# Mutating a minibinder against an Acinetobacter DUF4102 protein

The starting design is a 90-residue minibinder that lays its strands and loops against a DUF4102 domain-containing protein from Acinetobacter, or possibly one domain of it. A structure prediction model supplies every structure and outcome here, so nothing is measured.

Target sequence: MPKVIISLSDSKIKSVISTHKKSLDRNIKLSDGGSLYLLLDKKDGVYWRFDYVRPITKKRATIAIGVYPAYSLAKARSKRNEFREQLTQNLDPQF

Starting design: DDILEKILGKSFWVIVNPFDDYYELVVESGEGEDKLYIKITKEQFDKLDEFIDEDGDFWINYDGGKDELSDDEKEIVKIVTKIVKEYLAQ

The two are predicted to dock like this:
Amino acid sequence: MPKVIISLSDSKIKSVISTHKKSLDRNIKLSDGGSLYLLLDKKDGVYWRFDYVRPITKKRATIAIGVYPAYSLAKARSKRNEFREQLTQNLDPQF
Amino acid sequence: DDILEKILGKSFWVIVNPFDDYYELVVESGEGEDKLYIKITKEQFDKLDEFIDEDGDFWINYDGGKDELSDDEKEIVKIVTKIVKEYLAQ
Repeated sequence: MPKVIISLSDSKIKSVISTHKKSLDRNIKLSDGGSLYLLLDKKDGVYWRFDYVRPITKKRATIAIGVYPAYSLAKARSKRNEFREQLTQNLDPQF
Repeated sequence: DDILEKILGKSFWVIVNPFDDYYELVVESGEGEDKLYIKITKEQFDKLDEFIDEDGDFWINYDGGKDELSDDEKEIVKIVTKIVKEYLAQ
């Protein structure tokens, strides 16, 4: 069945940072789809990350991409696309 | 029953997010490309948030079979399954 994916925007990111980040006693993951997410760390860091399953070992893994907002949403999406292309070829982006 | 496995496969992440005017459940396949983004109530968010780990998600993995799931894994799967079924019935 088709799924509706609500991707991130800079305004949504800023809203969650200003309104909700400090109301949770944990990290917040804001998904942009395709394994790309923004991690709002409890200690005020905001990082682009890529979560995936390693193609051979089947273990969970994470790639650090960059620090928001200096590392832009557009750049993070480009990096996600690069990693997903590698995964499509059964290559581990961290191999 | 096993609607989550049929849609998402044997592993997936559960994420819940607060936004300005709604709460969101995200369920993303571990190996596939299938994803569900569902608006949920504050009550549903609060209940699911109890399961979310310090890193901001809860990972479900059926590779060992559903009978080997922990009590927490069974409970979150039950809650998420109900939400997904109601969403798909619309």

Along the binder's first strand, Trp13 rests against target Asp51, Tyr52 and Arg60, Ile15 against target Lys29, and Phe19 against target Lys12, Val16 and Leu30. Binder Glu33, Asp49 and Asp57 form salt bridges with basic target residues. Each design mutates the binder and is compared with the incumbent, the best so far.

## Glu31 to Asn, Gly32 to Gln, Gly56 to Trp

This design is predicted to bind far worse. All three mutations fall in loops, where Glu31 lay against target Val53, Gly32 grazed target Arg84, and Gly56 skirted target Arg26, Asn27 and Lys29. Replacing glycines may strain or crowd these turns, but the model cannot place the variant reliably.

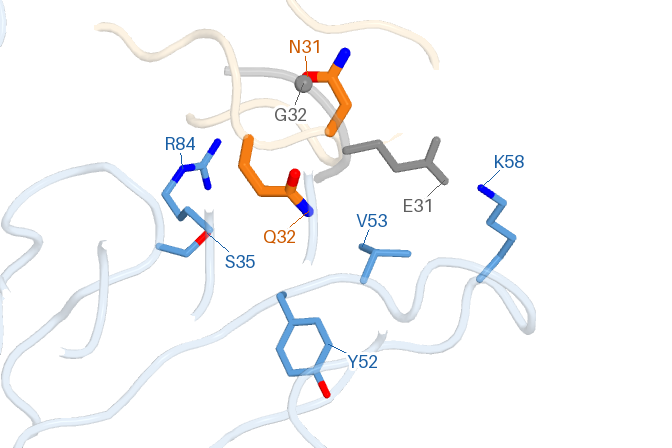
Gly32 to Gln and Glu31 to Asn, overlaid on the earlier pose near target Val53 and Arg84, with old side chains gray, new ones orange and target residues blue. Only one of the repeated predictions is pictured each time, with dashes for its possible hydrogen bonds; the text follows the consensus of the predictions, so the two can differ.

## Pro18 to Leu, Leu36 to Ile

Predicted binding is essentially unchanged, and the incumbent stays. In the first strand, Pro18 touched target His20 and Leu24, whereas leucine hydrogen-bonds to His20 through its backbone. In the third strand, Ile36 loses a marginal contact with target Lys3.

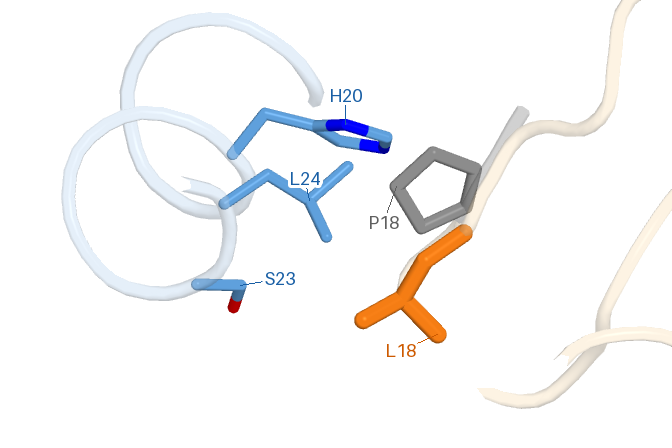
Pro18 to Leu, beside target His20, Ser23 and Leu24.

## Ile15 to Val, Asp20 to Asn, Asp57 to Gln

The result is a much poorer predicted binder, with no dependable pose. Valine shortens the side chain against target Lys29, and Asn20 replaces a hydrogen-bond partner of target Ser15. Gln57, in the fourth strand, removes a like charge near target Asp51 but cannot keep the salt bridges to target Lys29 and Arg60, plausibly a bad trade.

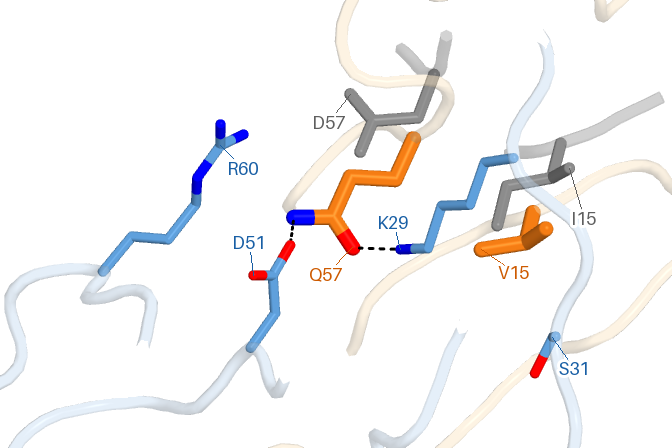
Asp57 to Gln and Ile15 to Val, near target Lys29, Asp51 and Arg60.

## Pro18 to Lys, Asp20 to Asn, Glu28 to Lys

This combination comes out far behind in the prediction, and its placement is uncertain. Pro18 and Asp20 met the target around His20 and Ser15, while Glu28, in the second strand, hydrogen-bonded to target Ser31. Together the mutations add considerable positive charge, which may suit this lysine- and arginine-rich surface poorly.

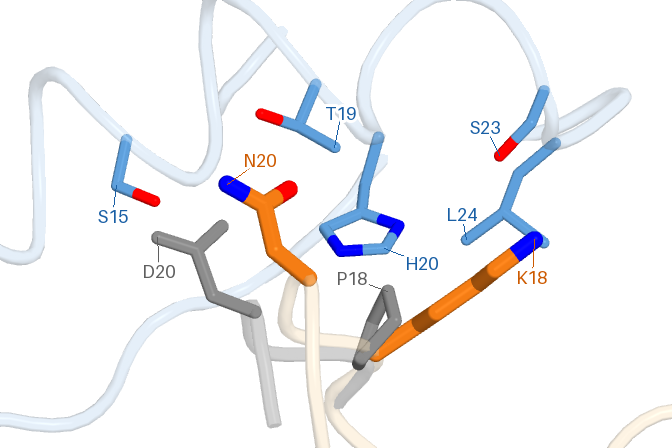
Pro18 to Lys and Asp20 to Asn, overlaid on the earlier pose near target Ser15, His20 and Leu24.

## Ile15 to Tyr, Glu28 to His, Gly30 to Trp

By the model, this design is far less likely to bind. Rings replace the isoleucine against target Lys29, the carboxylate at target Ser31 and a loop glycine just reaching target Val53. Crowding is possible, though no trustworthy pose emerges to show it.

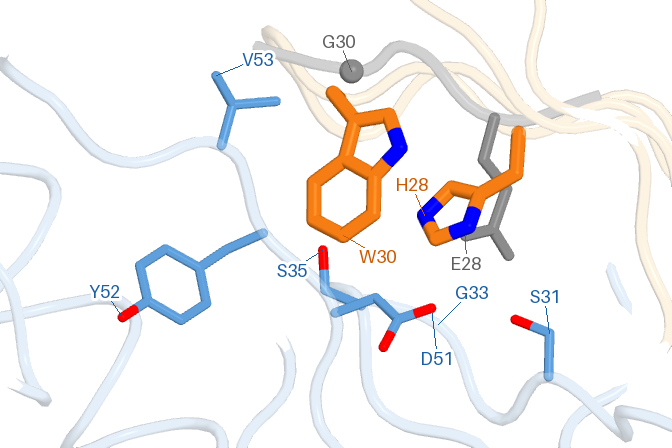
Gly30 to Trp and Glu28 to His, near target Ser31, Tyr52 and Val53.

## Ile15 to Gln, Glu31 to Trp

Predicted binding is sharply reduced, and the model settles on no arrangement. Glutamine puts a polar group where isoleucine met target Lys29, and tryptophan adds bulk to the loop by target Val53. Either could be responsible.

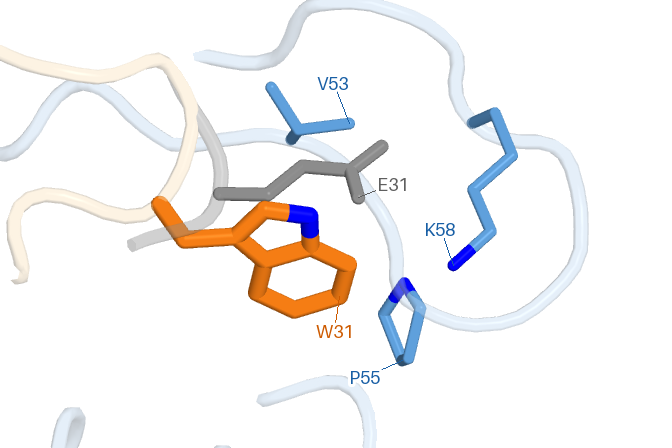
Glu31 to Trp, overlaid on the earlier pose near target Val53, Pro55 and Lys58.

## Phe19 to Tyr, Glu31 to Thr, Glu33 to Asp

This design comes out about level in the prediction and is not kept. Tyr19 retains target Lys12 and Val16 while exchanging Leu30 for His20. Thr31 leaves target Val53 and hydrogen-bonds through its backbone to target Arg84, whose salt bridge survives with the shorter Asp33.

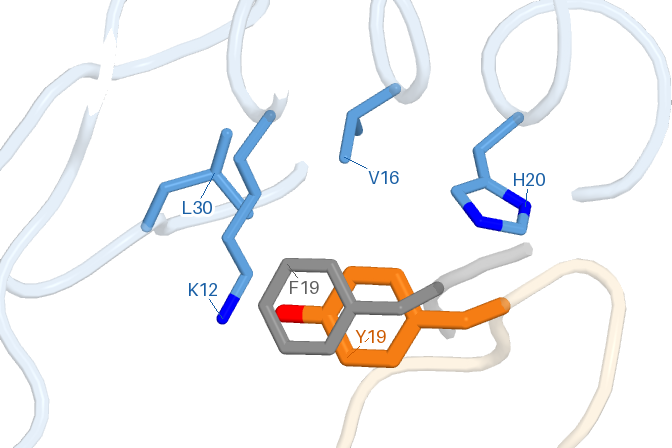
Phe19 to Tyr, among target Lys12, Val16, His20 and Leu30.

## Tyr37 to Gln, Trp59 to Phe

Predicted binding is improved, and this design becomes the incumbent. In the binder's third strand, Tyr37 touched target Ile5 and hydrogen-bonded to target Ser31 and Gly33; glutamine instead lies against target Ile6. In the fourth strand, Phe59 keeps tryptophan's contact with target Arg60 and adds Val53. Smaller side chains may let the surfaces settle together, though neither mutation is tested alone.

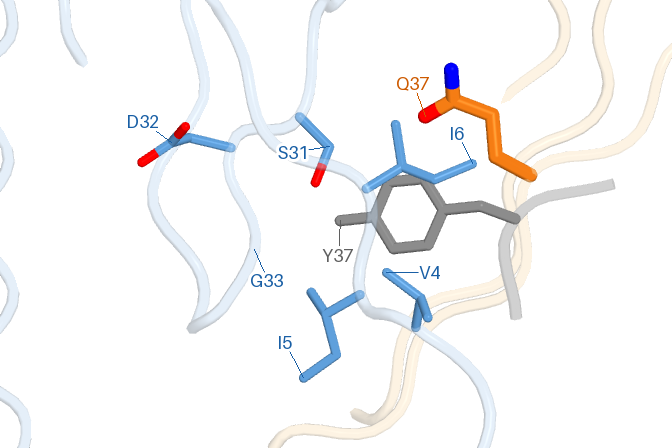
Tyr37 to Gln, near target Ile5, Ile6, Ser31 and Gly33.

## Glu31 to Asp, Lys39 to Glu, Glu54 to Asp

This is a better predicted binder, so all three mutations carry forward. Asp31 gives up target Val53 and a salt bridge to target Lys58 for a backbone hydrogen bond to target Arg84. In another loop, Asp54 adds backbone-to-backbone bonding with target Asn27. Position 39, in the third strand, makes no lasting contact as either residue, but its negative charge may complement the basic target from a distance.

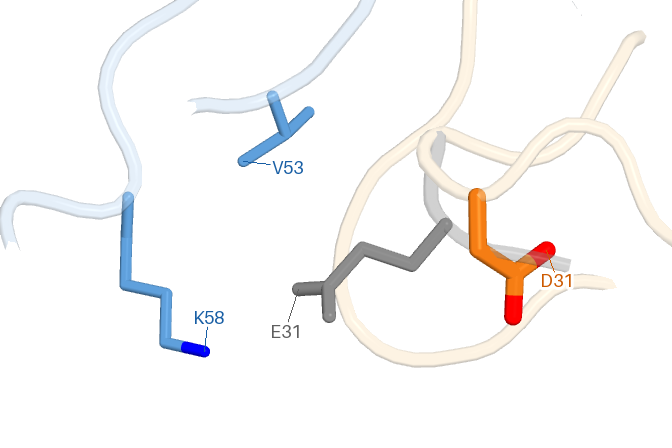
Glu31 to Asp, near target Val53 and Lys58.

## Asp20 to Gln, Gly30 to His, Ile52 to His

The design falls far behind the incumbent in the prediction. Gln20 touches target Thr19 without the hydrogen bond aspartate now makes there, and His30 presses against target Val53. In the second helix, His52 loses isoleucine's contact with target Arg26. Binder Asn61 and Asp63 also let go of target Lys58, suggesting a wider shift.

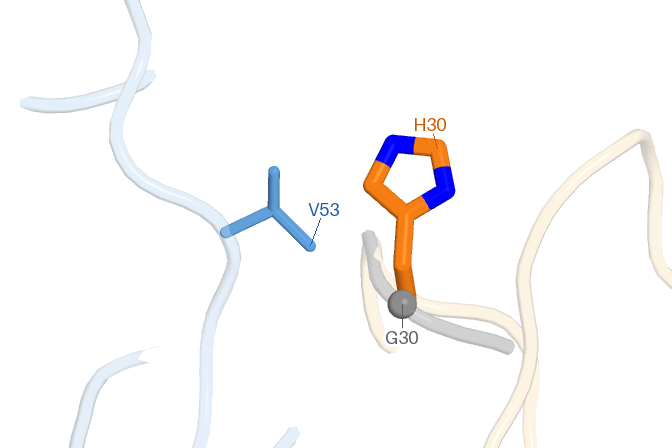
Gly30 to His, beside target Val53.

## Phe19 to Arg, Glu33 to Asp

This pair is predicted to bind worse. Phenylalanine covered target Val16 and Leu30, but arginine only brushes Val16, and binder Tyr22 loses its hydrogen bond to target Lys12. Asp33 again preserves the salt bridge to target Arg84, so the likelier cause is a charge placed on a hydrophobic patch.

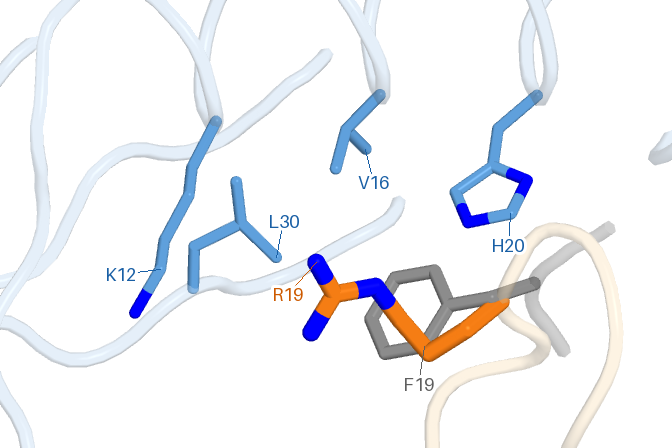
Phe19 to Arg, among target Lys12, Val16, His20 and Leu30.

## Ile15 to Lys, Val16 to Lys, Glu28 to Phe

Predicted binding is greatly reduced, leaving no credible pose. In the incumbent, Ile15 lies against target Lys29 and Tyr37, and the Val16 backbone bonds to target Arg26, so the new lysines may face repulsion. Glu28 now hydrogen-bonds to target Ser31 and Tyr37 and the backbone of Gly34 and Ser35, which a phenyl ring cannot do.

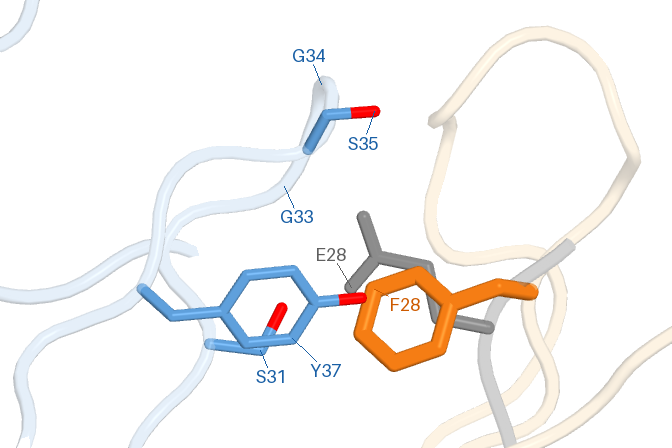
Glu28 to Phe, overlaid on the earlier pose near target Ser31, Gly34, Ser35 and Tyr37.

## Phe19 to Tyr, Glu28 to Met

The model rates this design much less likely to bind. Tyr19 keeps target Val16 but loses Leu30, while Met28 forfeits glutamate's hydrogen bonds and scarcely reaches target Ser31. Tyr19 was tolerated in an earlier combination, so the missing carboxylate is the stronger suspect: methionine offers similar length but little hydrogen bonding.

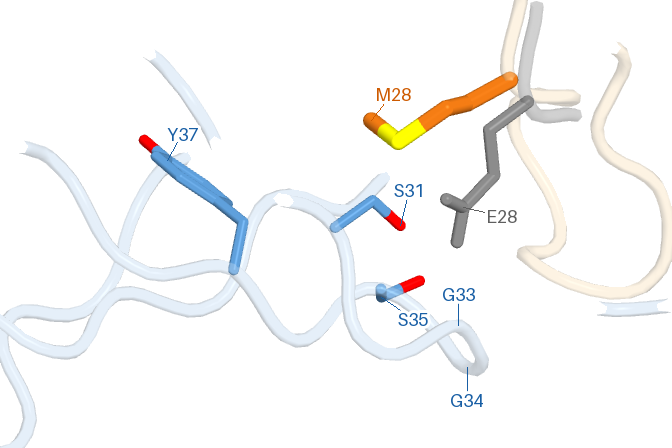
Glu28 to Met, near target Ser31, Gly34, Ser35 and Tyr37.

## Glu28 to Arg, Asp34 to Ile, Asp63 to Asn

Predicted binding is again heavily reduced, with no clear pose. Arg28 brings a hydrogen-bond donor where glutamate was an acceptor. Ile34, in the third strand, cannot keep the salt bridge to target Lys3, and Asn63 neutralizes a loop residue beside target Lys58. Losing so much negative charge probably hurts.

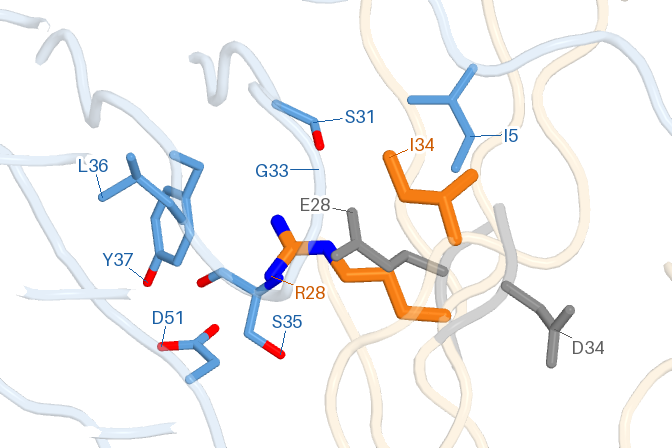
Glu28 to Arg and Asp34 to Ile, near target Ile5, Ser31, Ser35 and Tyr37.

## Trp13 to Tyr, Phe59 to Tyr, Asn61 to Tyr

These strand mutations give a far poorer predicted binder. Tyr13 and Tyr59 both still touch target Arg60, but the former loses target Asp51 and Tyr52 and the latter target Val53. Tyr61 drops asparagine's hydrogen bond to the target Lys58 backbone. The fit here seems to depend on shape more than aromatic character alone.

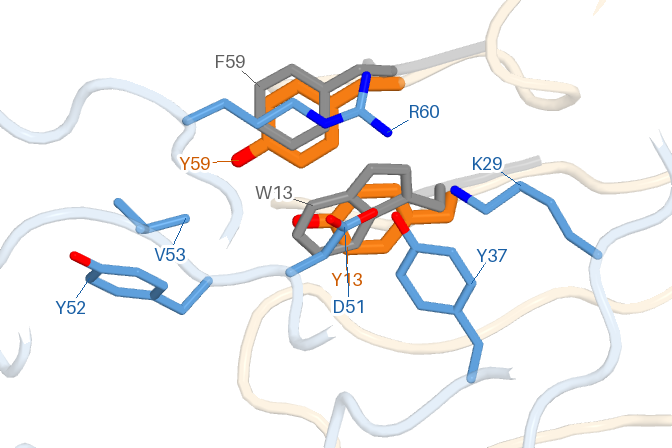
Trp13 to Tyr and Phe59 to Tyr, near target Asp51, Tyr52, Val53 and Arg60.

## Pro18 to Lys, Asp20 to Pro, Asp53 to Asn

This design comes out ahead in the prediction and replaces the incumbent. Lys18, like the proline before it, makes only glancing contact. Pro20 rests against target Thr19 in place of a hydrogen bond and may stiffen its loop. Asn53, in another loop, turns a faint contact with target Arg26 into a backbone hydrogen bond. Binder Phe19 gains target Ile28 and binder Phe45 gains Arg26, perhaps offsetting lost salt bridges to target Lys3 and Arg49. The credit cannot be divided.

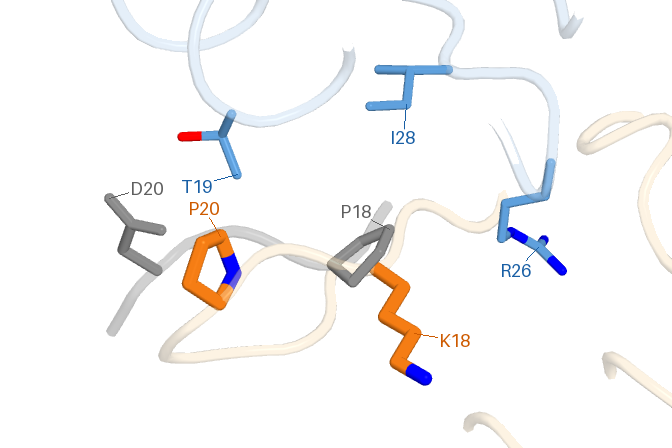
Pro18 to Lys and Asp20 to Pro, near target Thr19, Arg26 and Ile28.

## What the predictions favor against this target

That last design is the best overall, with a confidently modelled interface and far better predicted binding than the start. It carries Lys18, Pro20, Asp31, Gln37, Glu39, Asn53, Asp54 and Phe59.

Final design: DDILEKILGKSFWVIVNKFPDYYELVVESGDGEDKLQIEITKEQFDKLDEFINDDGDFFINYDGGKDELSDDEKEIVKIVTKIVKEYLAQ

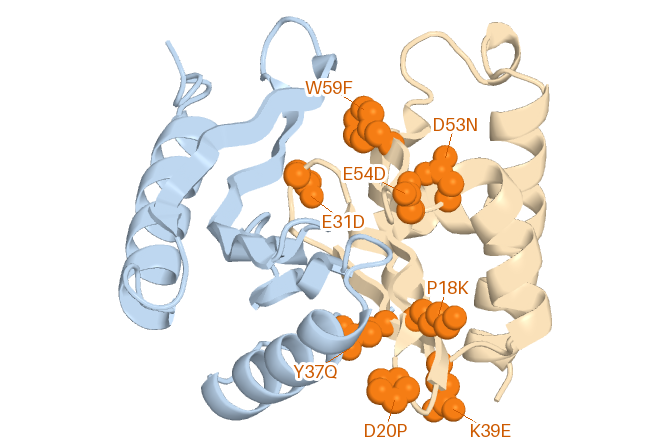
The whole final complex, with the target pale blue, the binder pale orange and side chains that differ from the start as orange spheres.

The predictions favor a carboxylate at binder position 28, accepting hydrogen bonds around target Ser31 to Tyr37. Every design replacing Glu28 or Ile15 fares far worse, although always alongside other mutations. Ile15 lies against target Lys29 and Tyr37, an aromatic ring at 19 covers target Val16, Ile28 and Leu30, and Trp13 and Phe59 meet the target strand around Val53.

Around these, the model favors acidic side chains at binder positions 33, 49, 54 and 57, facing target Arg84, Arg26, Lys42 and Lys29, with backbone hydrogen bonds to target Arg26 and Asn27. It disfavors designs that enlarge the binder's loop glycines, put arginine at 19 or strip several acids at once. Charge is a local matter, however: the best design accepts lysine at peripheral position 18 and gives up the aspartates at 20 and 53.